# Reading a nanobody interface with a DUF2249 protein

The target is a DUF2249 domain-containing protein from Pseudomonadota, possibly a single domain of it: MQRRLDLRGLPPPQPMECILAALATLPPGGRLFALTPMRPLPLLSMLEADGFRWRLRDLQGGGTALRIRHAQPAQA

The starting binder is a nanobody (VHH), numbered sequentially along its chain: QVQLQESGGGLVQAGGSLRLSCAASGIDISDYYLAWYRQTPGKQRERIAIIFLSGAAYYVDSVKGRFTISRDDAKNTMYLQMNSLIPEDTAVYYCNLFEFLKFGTERFWGRGTQVTVSS

Computed backbone of the complex, before any changes:
């Protein structure tokens, strides 16, 4: 399942808040796709620490496409 | 010096309730987003609840409807009310403060409090 958000046009910090809210309910194996007005750099470092993986692509004409999913559990 | 102190953990029977507190010193929580995390041995720490500066709160599905995060900025403390506890809720619970402008290097963690739910 993939949830899709278009956050271009929202002022800071709303794009990052919307992503965090959506991730709170993201099921295992689920994906979040978000369009953001600019690269959400503070969010990206938090996502890795919180056990998510992400991919990011800059869009022609401005903005960023961001895909997020749960990372696989680390081997103990 | 920033310190976060969790309290309110312990042993409880399934179906019971606990209220966790996270008291902050050396920092004003009113400027931060607040979250509760939990960790079981051998697993990654997971964020189970987050409360925004606005007071809006969000939860993972496994605790939604049973847990309530809240903040009392005047007391510099946040809370997690845990109701209808099940053995799967057994974990070490951590409070976390963060902000978006200095995110990554401006996160603060508590030491954790053990919650054990017996059947």
């Amino acid at each position: 399942m993939q949830r899709r958000l278009d956050l271009r046009g929202l002022p800071p910090p709303q794009p990052m808040e919307c992503i965090l809210a959506a991730l709170a309910t993201l099921p295992p194996g689920g994906r979040l796709f978000a369009l953001t007005p600019m690269r959400p750099l503070p969010l990206l470092s938090m996502l890795e620490a919180d056990g998510f993986r992400w991919r990011l692509r800059d869009l022609q004409g401005g903005g960023t496409a961001l895909r997020i999913r749960h990372a696989q559990p680390a081997q103990a | 010096q920033v310190q976060l102190q969790e309290s309110g953990g312990g042993l409880v029977q399934a179906g019971g309730s606990l209220r966790l507190s996270c008291a902050a010193s050396g920092i004003d929580i009113s400027d931060y987003y607040l979250a509760w995390y939990r960790q079981t041995p051998g697993k990654q720490r997971e964020r189970i609840a987050i409360i925004f500066l606005s007071g809006a709160a969000y939860y993972v599905d496994s605790v939604k409807g049973r847990f309530t995060i809240s903040r009392d900025d005047a007391k510099n403390t946040m809370y997690l009310q845990m109701n209808s506890l099940i053995p799967e809720d057994t974990a070490v619970y951590y409070c976390n403060l963060f902000e978006f402008l200095k995110f990554g290097t401006e996160r603060f963690w508590g030491r954790g409090t053990q919650v054990t739910v017996s059947s």

The site is mostly helical, spanning target residues Met16 to Thr25 and Leu41 to Asp50, with Pro13 and Gly51 in loops. The binder's Tyr33, Phe52, Tyr58 and Phe100 meet the first stretch, and Phe98 reaches both. Binder residues Tyr37, Arg47 and Arg107 gather around the target's Asp50.

All structures and effects here come from a structure prediction model, and real binding may differ. Each trial modifies the parent sequence, meaning the best design so far.

## Trial 1: F98D

F98D is predicted to weaken binding sharply. In the parent, Phe98 of CDR3 packs against the target's Leu20 and Met46; with aspartate, no reliable complex emerges. A short, charged side chain probably cannot replace a ring between these hydrophobic neighbours.

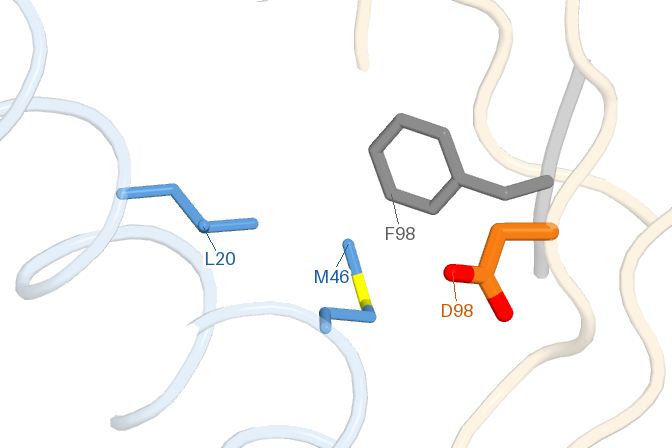
F98D beside Leu20 and Met46, with the old side chain gray, the new one orange and target residues blue. Each close-up shows one of several predicted models, with close polar atoms joined by dashes; the discussion ignores those that don't recur across predictions.

## Trial 2: Y58L

Y58L is predicted to diminish binding greatly. Tyr58 in CDR2 rests on the target's Ala21, whereas the leucine variant cannot be placed confidently. Leucine is also hydrophobic, so the contacts do not explain the loss.

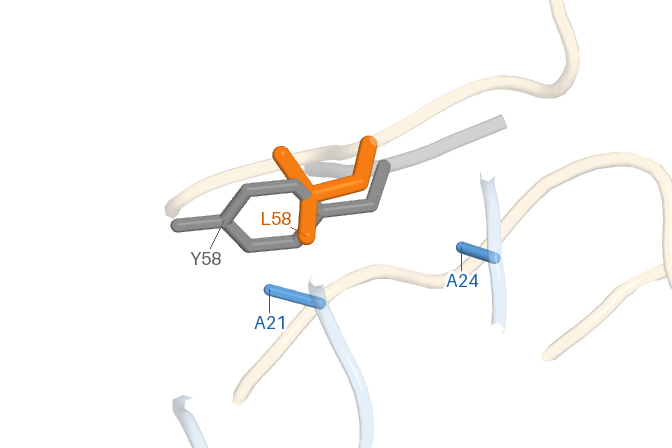
Y58L with target residues Ala21 and Ala24.

## Trial 3: S54D/E99N/T105S

S54D/E99N/T105S leaves predicted binding about the same. Position 54 in CDR2 and position 99 in CDR3 make no lasting target contact before or after, which may explain the tolerance. Ser105 newly grazes the target's Pro42, and the binder's Leu101 gains packing on target Pro13. The parent is retained.

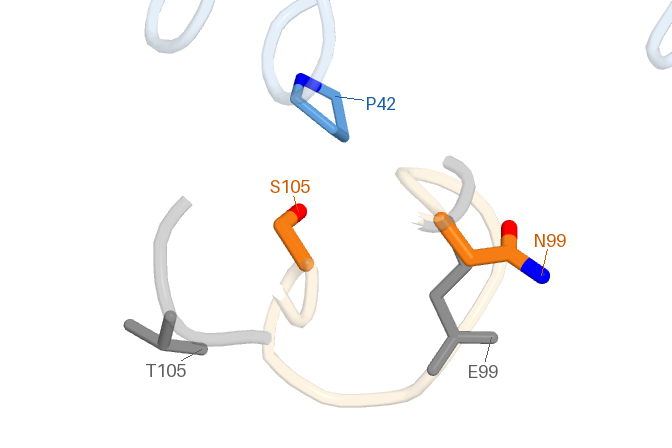
T105S and E99N with target Pro42, the old binder laid onto the new pose.

## Trial 4: F100N

With F100N, binding is predicted to weaken severely. Phe100 in CDR3 covers the target's Met16 and Leu20, and the variant has no dependable pose. Asparagine is smaller and polar, and likely covers this greasy surface poorly.

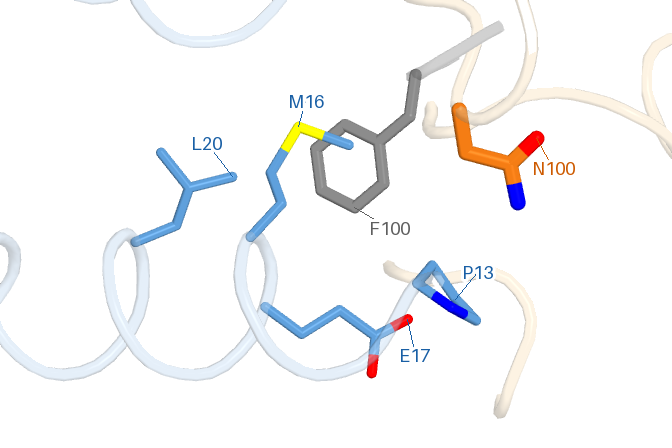
F100N with target residues Pro13, Met16, Glu17 and Leu20.

## Trial 5: Y59V

Y59V is predicted to strengthen binding, and the variant becomes the parent sequence. Tyr59 in CDR2 only brushes the target's Ala24 and Thr25, and valine brushes just Ala24. Such faint contacts do not account for the gain.

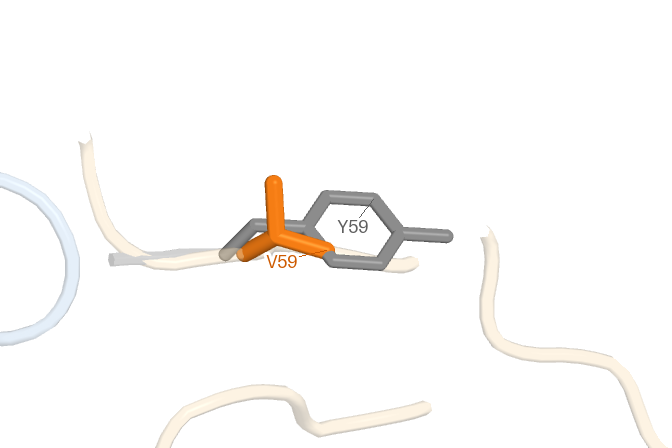
Y59V, with no target residue close enough to be drawn.

## Trial 6: F98V/K102M/R107F

F98V/K102M/R107F is predicted to diminish binding drastically. The CDR3 substitutions remove Phe98's ring from target Leu20 and Met46, Lys102 from the edge of Pro42, and the charge that pairs Arg107 with Asp50. No convincing pose remains, and the blame cannot be divided among them.

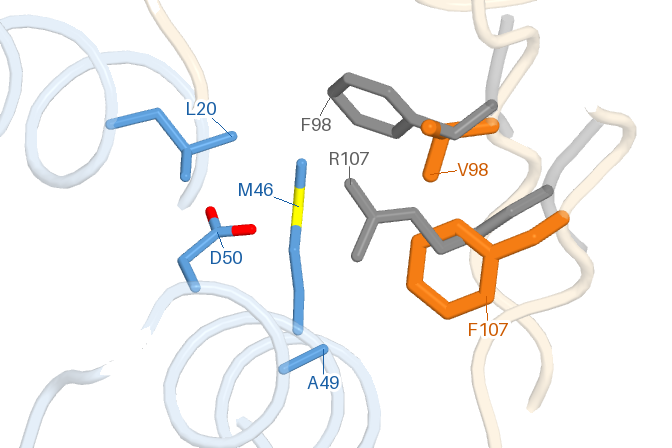
R107F and F98V with target residues Leu20, Met46, Ala49 and Asp50.

## Trial 7: F98L/F100S/K102S

Binding is predicted to weaken markedly with F98L/F100S/K102S. In this parent, Phe100 contacts the target's Met16, Leu20, Pro42 and Leu43, Phe98 lies on Leu20 and Met46, and Lys102 skims Pro42. The variant's placement is uncertain, plausibly because both rings are gone, though no substitution is isolated.

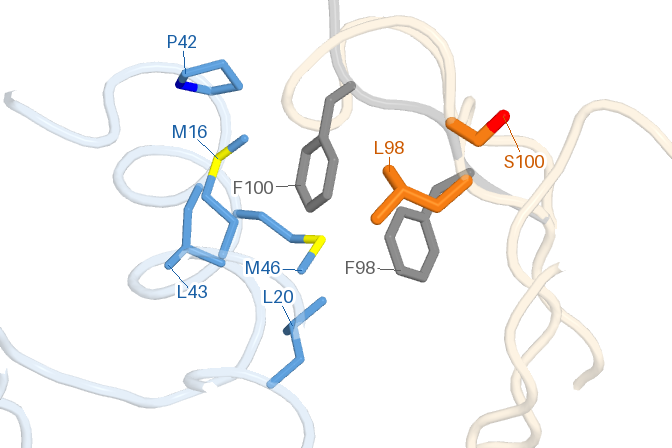
F100S and F98L with target Met16, Leu20, Pro42, Leu43 and Met46, the variant laid onto the earlier design's pose.

## Trial 8: T105S

On its own, T105S is predicted to weaken binding. Thr105 in CDR3 now packs on the target's Met46, while serine merely grazes Pro42 and Ser45. Binder Ile50 gains target Leu20, but binder Phe100 and Arg107 lose their packing on Leu43 and Met46, respectively. Threonine's methyl group probably helps here; in trial 3, where T105S came with other substitutions and no net cost, Thr105 had no steady contact to lose.

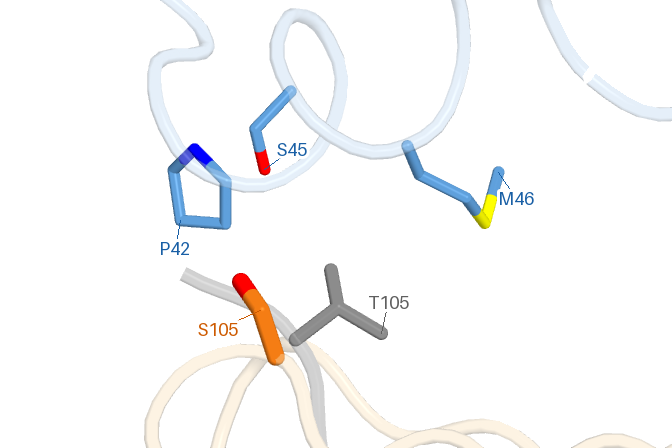
T105S with target residues Pro42, Ser45 and Met46.

## Trial 9: F52R

F52R is predicted to diminish binding steeply. Phe52 in CDR2 lies against the target's Glu17 and Leu20, and arginine yields no trustworthy complex. A positive charge might seem suited to Glu17, but this spot appears to need a nonpolar face.

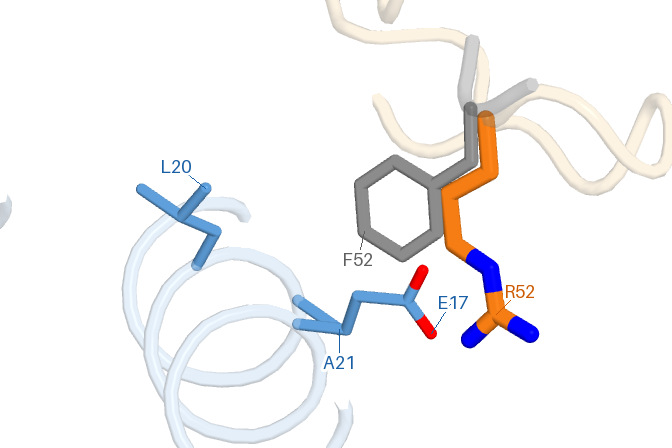
F52R with target residues Glu17, Leu20 and Ala21.

## Trial 10: R107N

R107N is predicted to weaken binding greatly. Arg107 lays its long side chain on the target's Met46 and forms a salt bridge with Asp50. Asparagine lacks both the reach and the charge, which likely explains why the variant finds no settled pose.

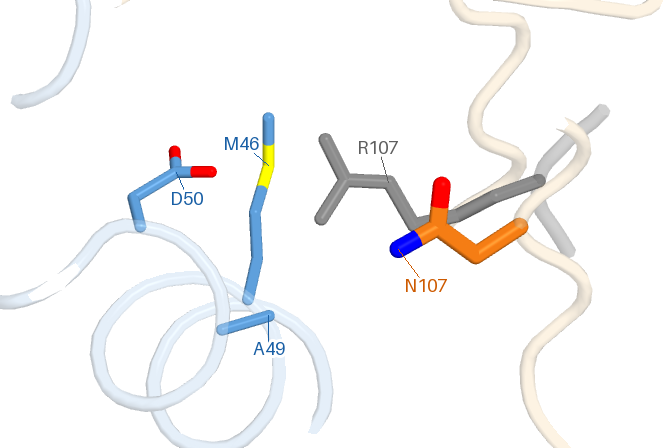
R107N with target residues Met46, Ala49 and Asp50.

## Trial 11: Y58V/E99A/G104I

Y58V/E99A/G104I is predicted to boost binding, and all three substitutions enter the parent sequence. Val58 keeps the packing on target Ala21, so a ring is not essential there, despite the leucine result. Position 99 still makes no steady contact, and Ile104, like glycine, only skirts target Pro42 and Ser45. The binder's Phe100 trades Leu20 and Leu43 for Pro13. No single substitution can take the credit.

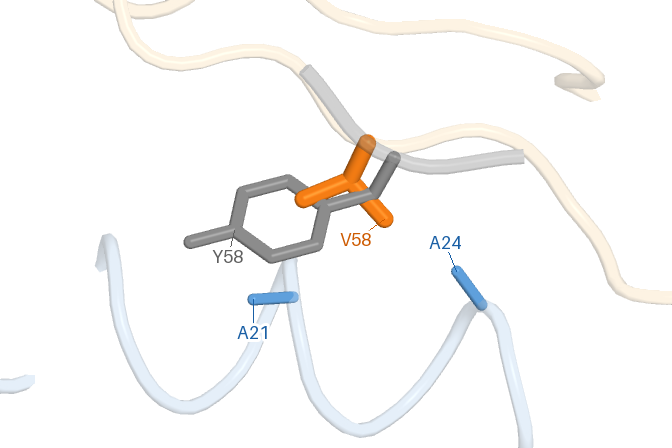
Y58V with target residues Ala21 and Ala24.

## Trial 12: F98T

For F98T, binding is predicted to diminish sharply. Threonine loses the target's Leu20 and hardly reaches Met46. Elsewhere in the binder, Tyr33 gains target Met16 and Phe100 swaps Pro13 for Met46, while Phe52 loses Ala21 and Phe103 loses Leu41. The ring at position 98 seems to support the packing around it.

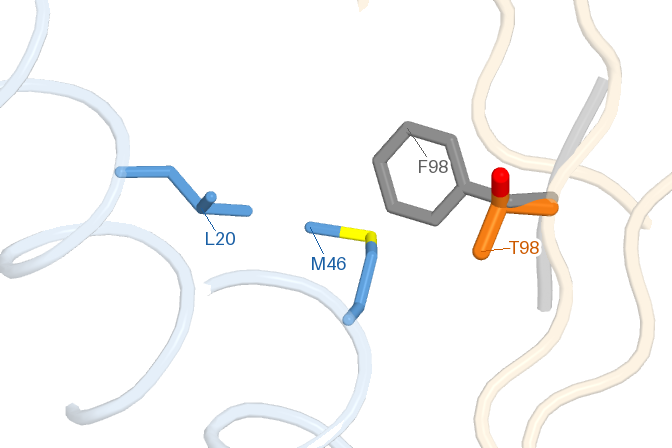
F98T with target residues Leu20 and Met46.

## Trial 13: F52I

F52I is predicted to weaken binding. Phe52 spans the target's Glu17, Leu20 and Ala21, but isoleucine keeps only Glu17, and binder Phe100 slips off Pro13. Hydrophobicity alone seems insufficient; the ring's breadth probably matters too.

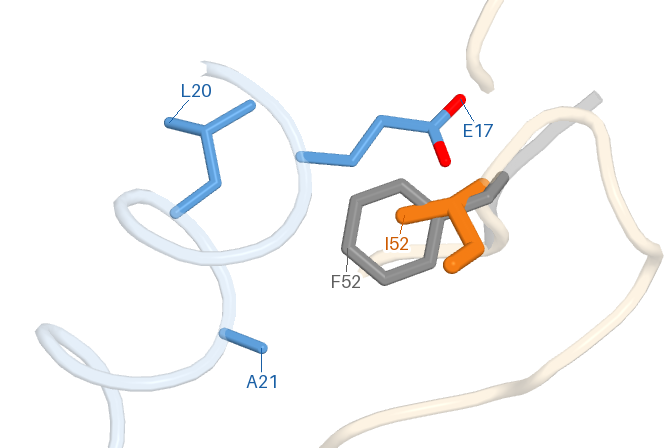
F52I with target residues Glu17, Leu20 and Ala21.

## Trial 14: Y33R/V58M/F98Y

Y33R/V58M/F98Y is predicted to diminish binding severely. In the parent, Tyr33 of CDR1 packs on and hydrogen-bonds to the target's Glu17, Val58 sits on Ala21, and Phe98 covers Leu20 and Met46. The variant cannot be positioned reliably. Losing Tyr33, lengthening residue 58 or burying a hydroxyl at 98 could each contribute.

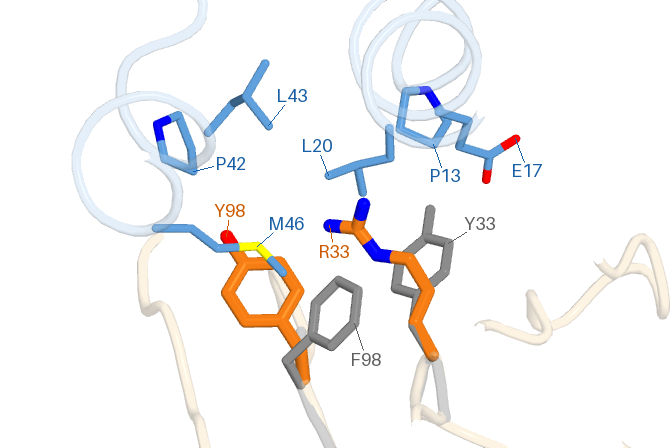
Y33R and F98Y with target Pro13, Glu17, Leu20, Pro42, Leu43 and Met46, the variant laid onto the earlier design's pose.

## Trial 15: T105H

With T105H, binding is predicted to weaken. Thr105 hydrogen-bonds to the backbone of target Pro42 and packs on Met46. Histidine keeps Met46 but bonds to and packs on Ser45 instead. Binder Phe100 moves from Pro13 to Leu43 and Met46, and Phe103 leaves Leu41. The bulkier side chain may shift CDR3 unfavourably despite the new contacts.

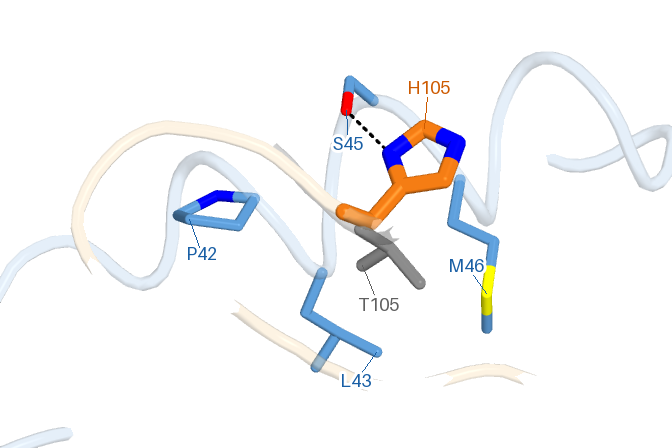
T105H with target residues Pro42, Leu43, Ser45 and Met46.

## Trial 16: I104F

I104F makes little difference to predicted binding, and the parent stays. Either side chain only brushes the target's Pro42 and Ser45, suggesting room at this edge. Binder Phe100 loses target Pro13 without evident cost.

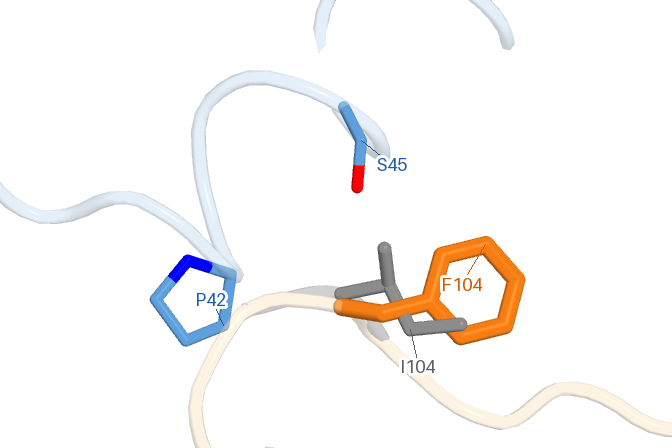
I104F with target residues Pro42 and Ser45.

## The resulting design

The best design comes from trial 11 and carries Y58V/Y59V/E99A/G104I. It is predicted to bind far more strongly than the start, with moderate confidence in the modelled interface.

Its sequence is: QVQLQESGGGLVQAGGSLRLSCAASGIDISDYYLAWYRQTPGKQRERIAIIFLSGAAVVVDSVKGRFTISRDDAKNTMYLQMNSLIPEDTAVYYCNLFAFLKFITERFWGRGTQVTVSS

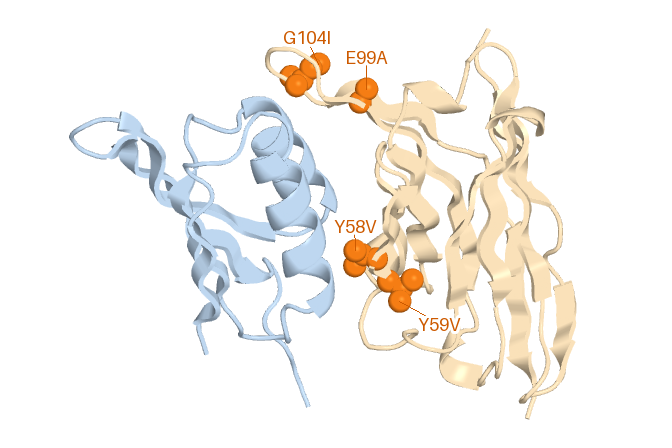
The final complex, with the target pale blue, the binder pale orange and side chains that differ from the start as orange spheres.

## What this target wants

The predictions favor phenylalanine at binder positions 52, 98 and 100, covering the target's hydrophobic surface around Met16, Leu20, Pro42 and Met46. They also favor a long, positive Arg107 reaching target Asp50, and a compact Thr105 that combines a backbone hydrogen bond with packing on Met46. The binder's framework residues Tyr37 and Arg47 also hold Asp50, and its Tyr33 holds Glu17, although none was tested alone.

At the margins, the predictions favor valine at binder position 59, accept valine at 58, and tolerate variety at 99 and 104. They argue against smaller, polar or charged replacements for the central rings, against removing Arg107, and against leucine at 58 or serine or histidine at 105.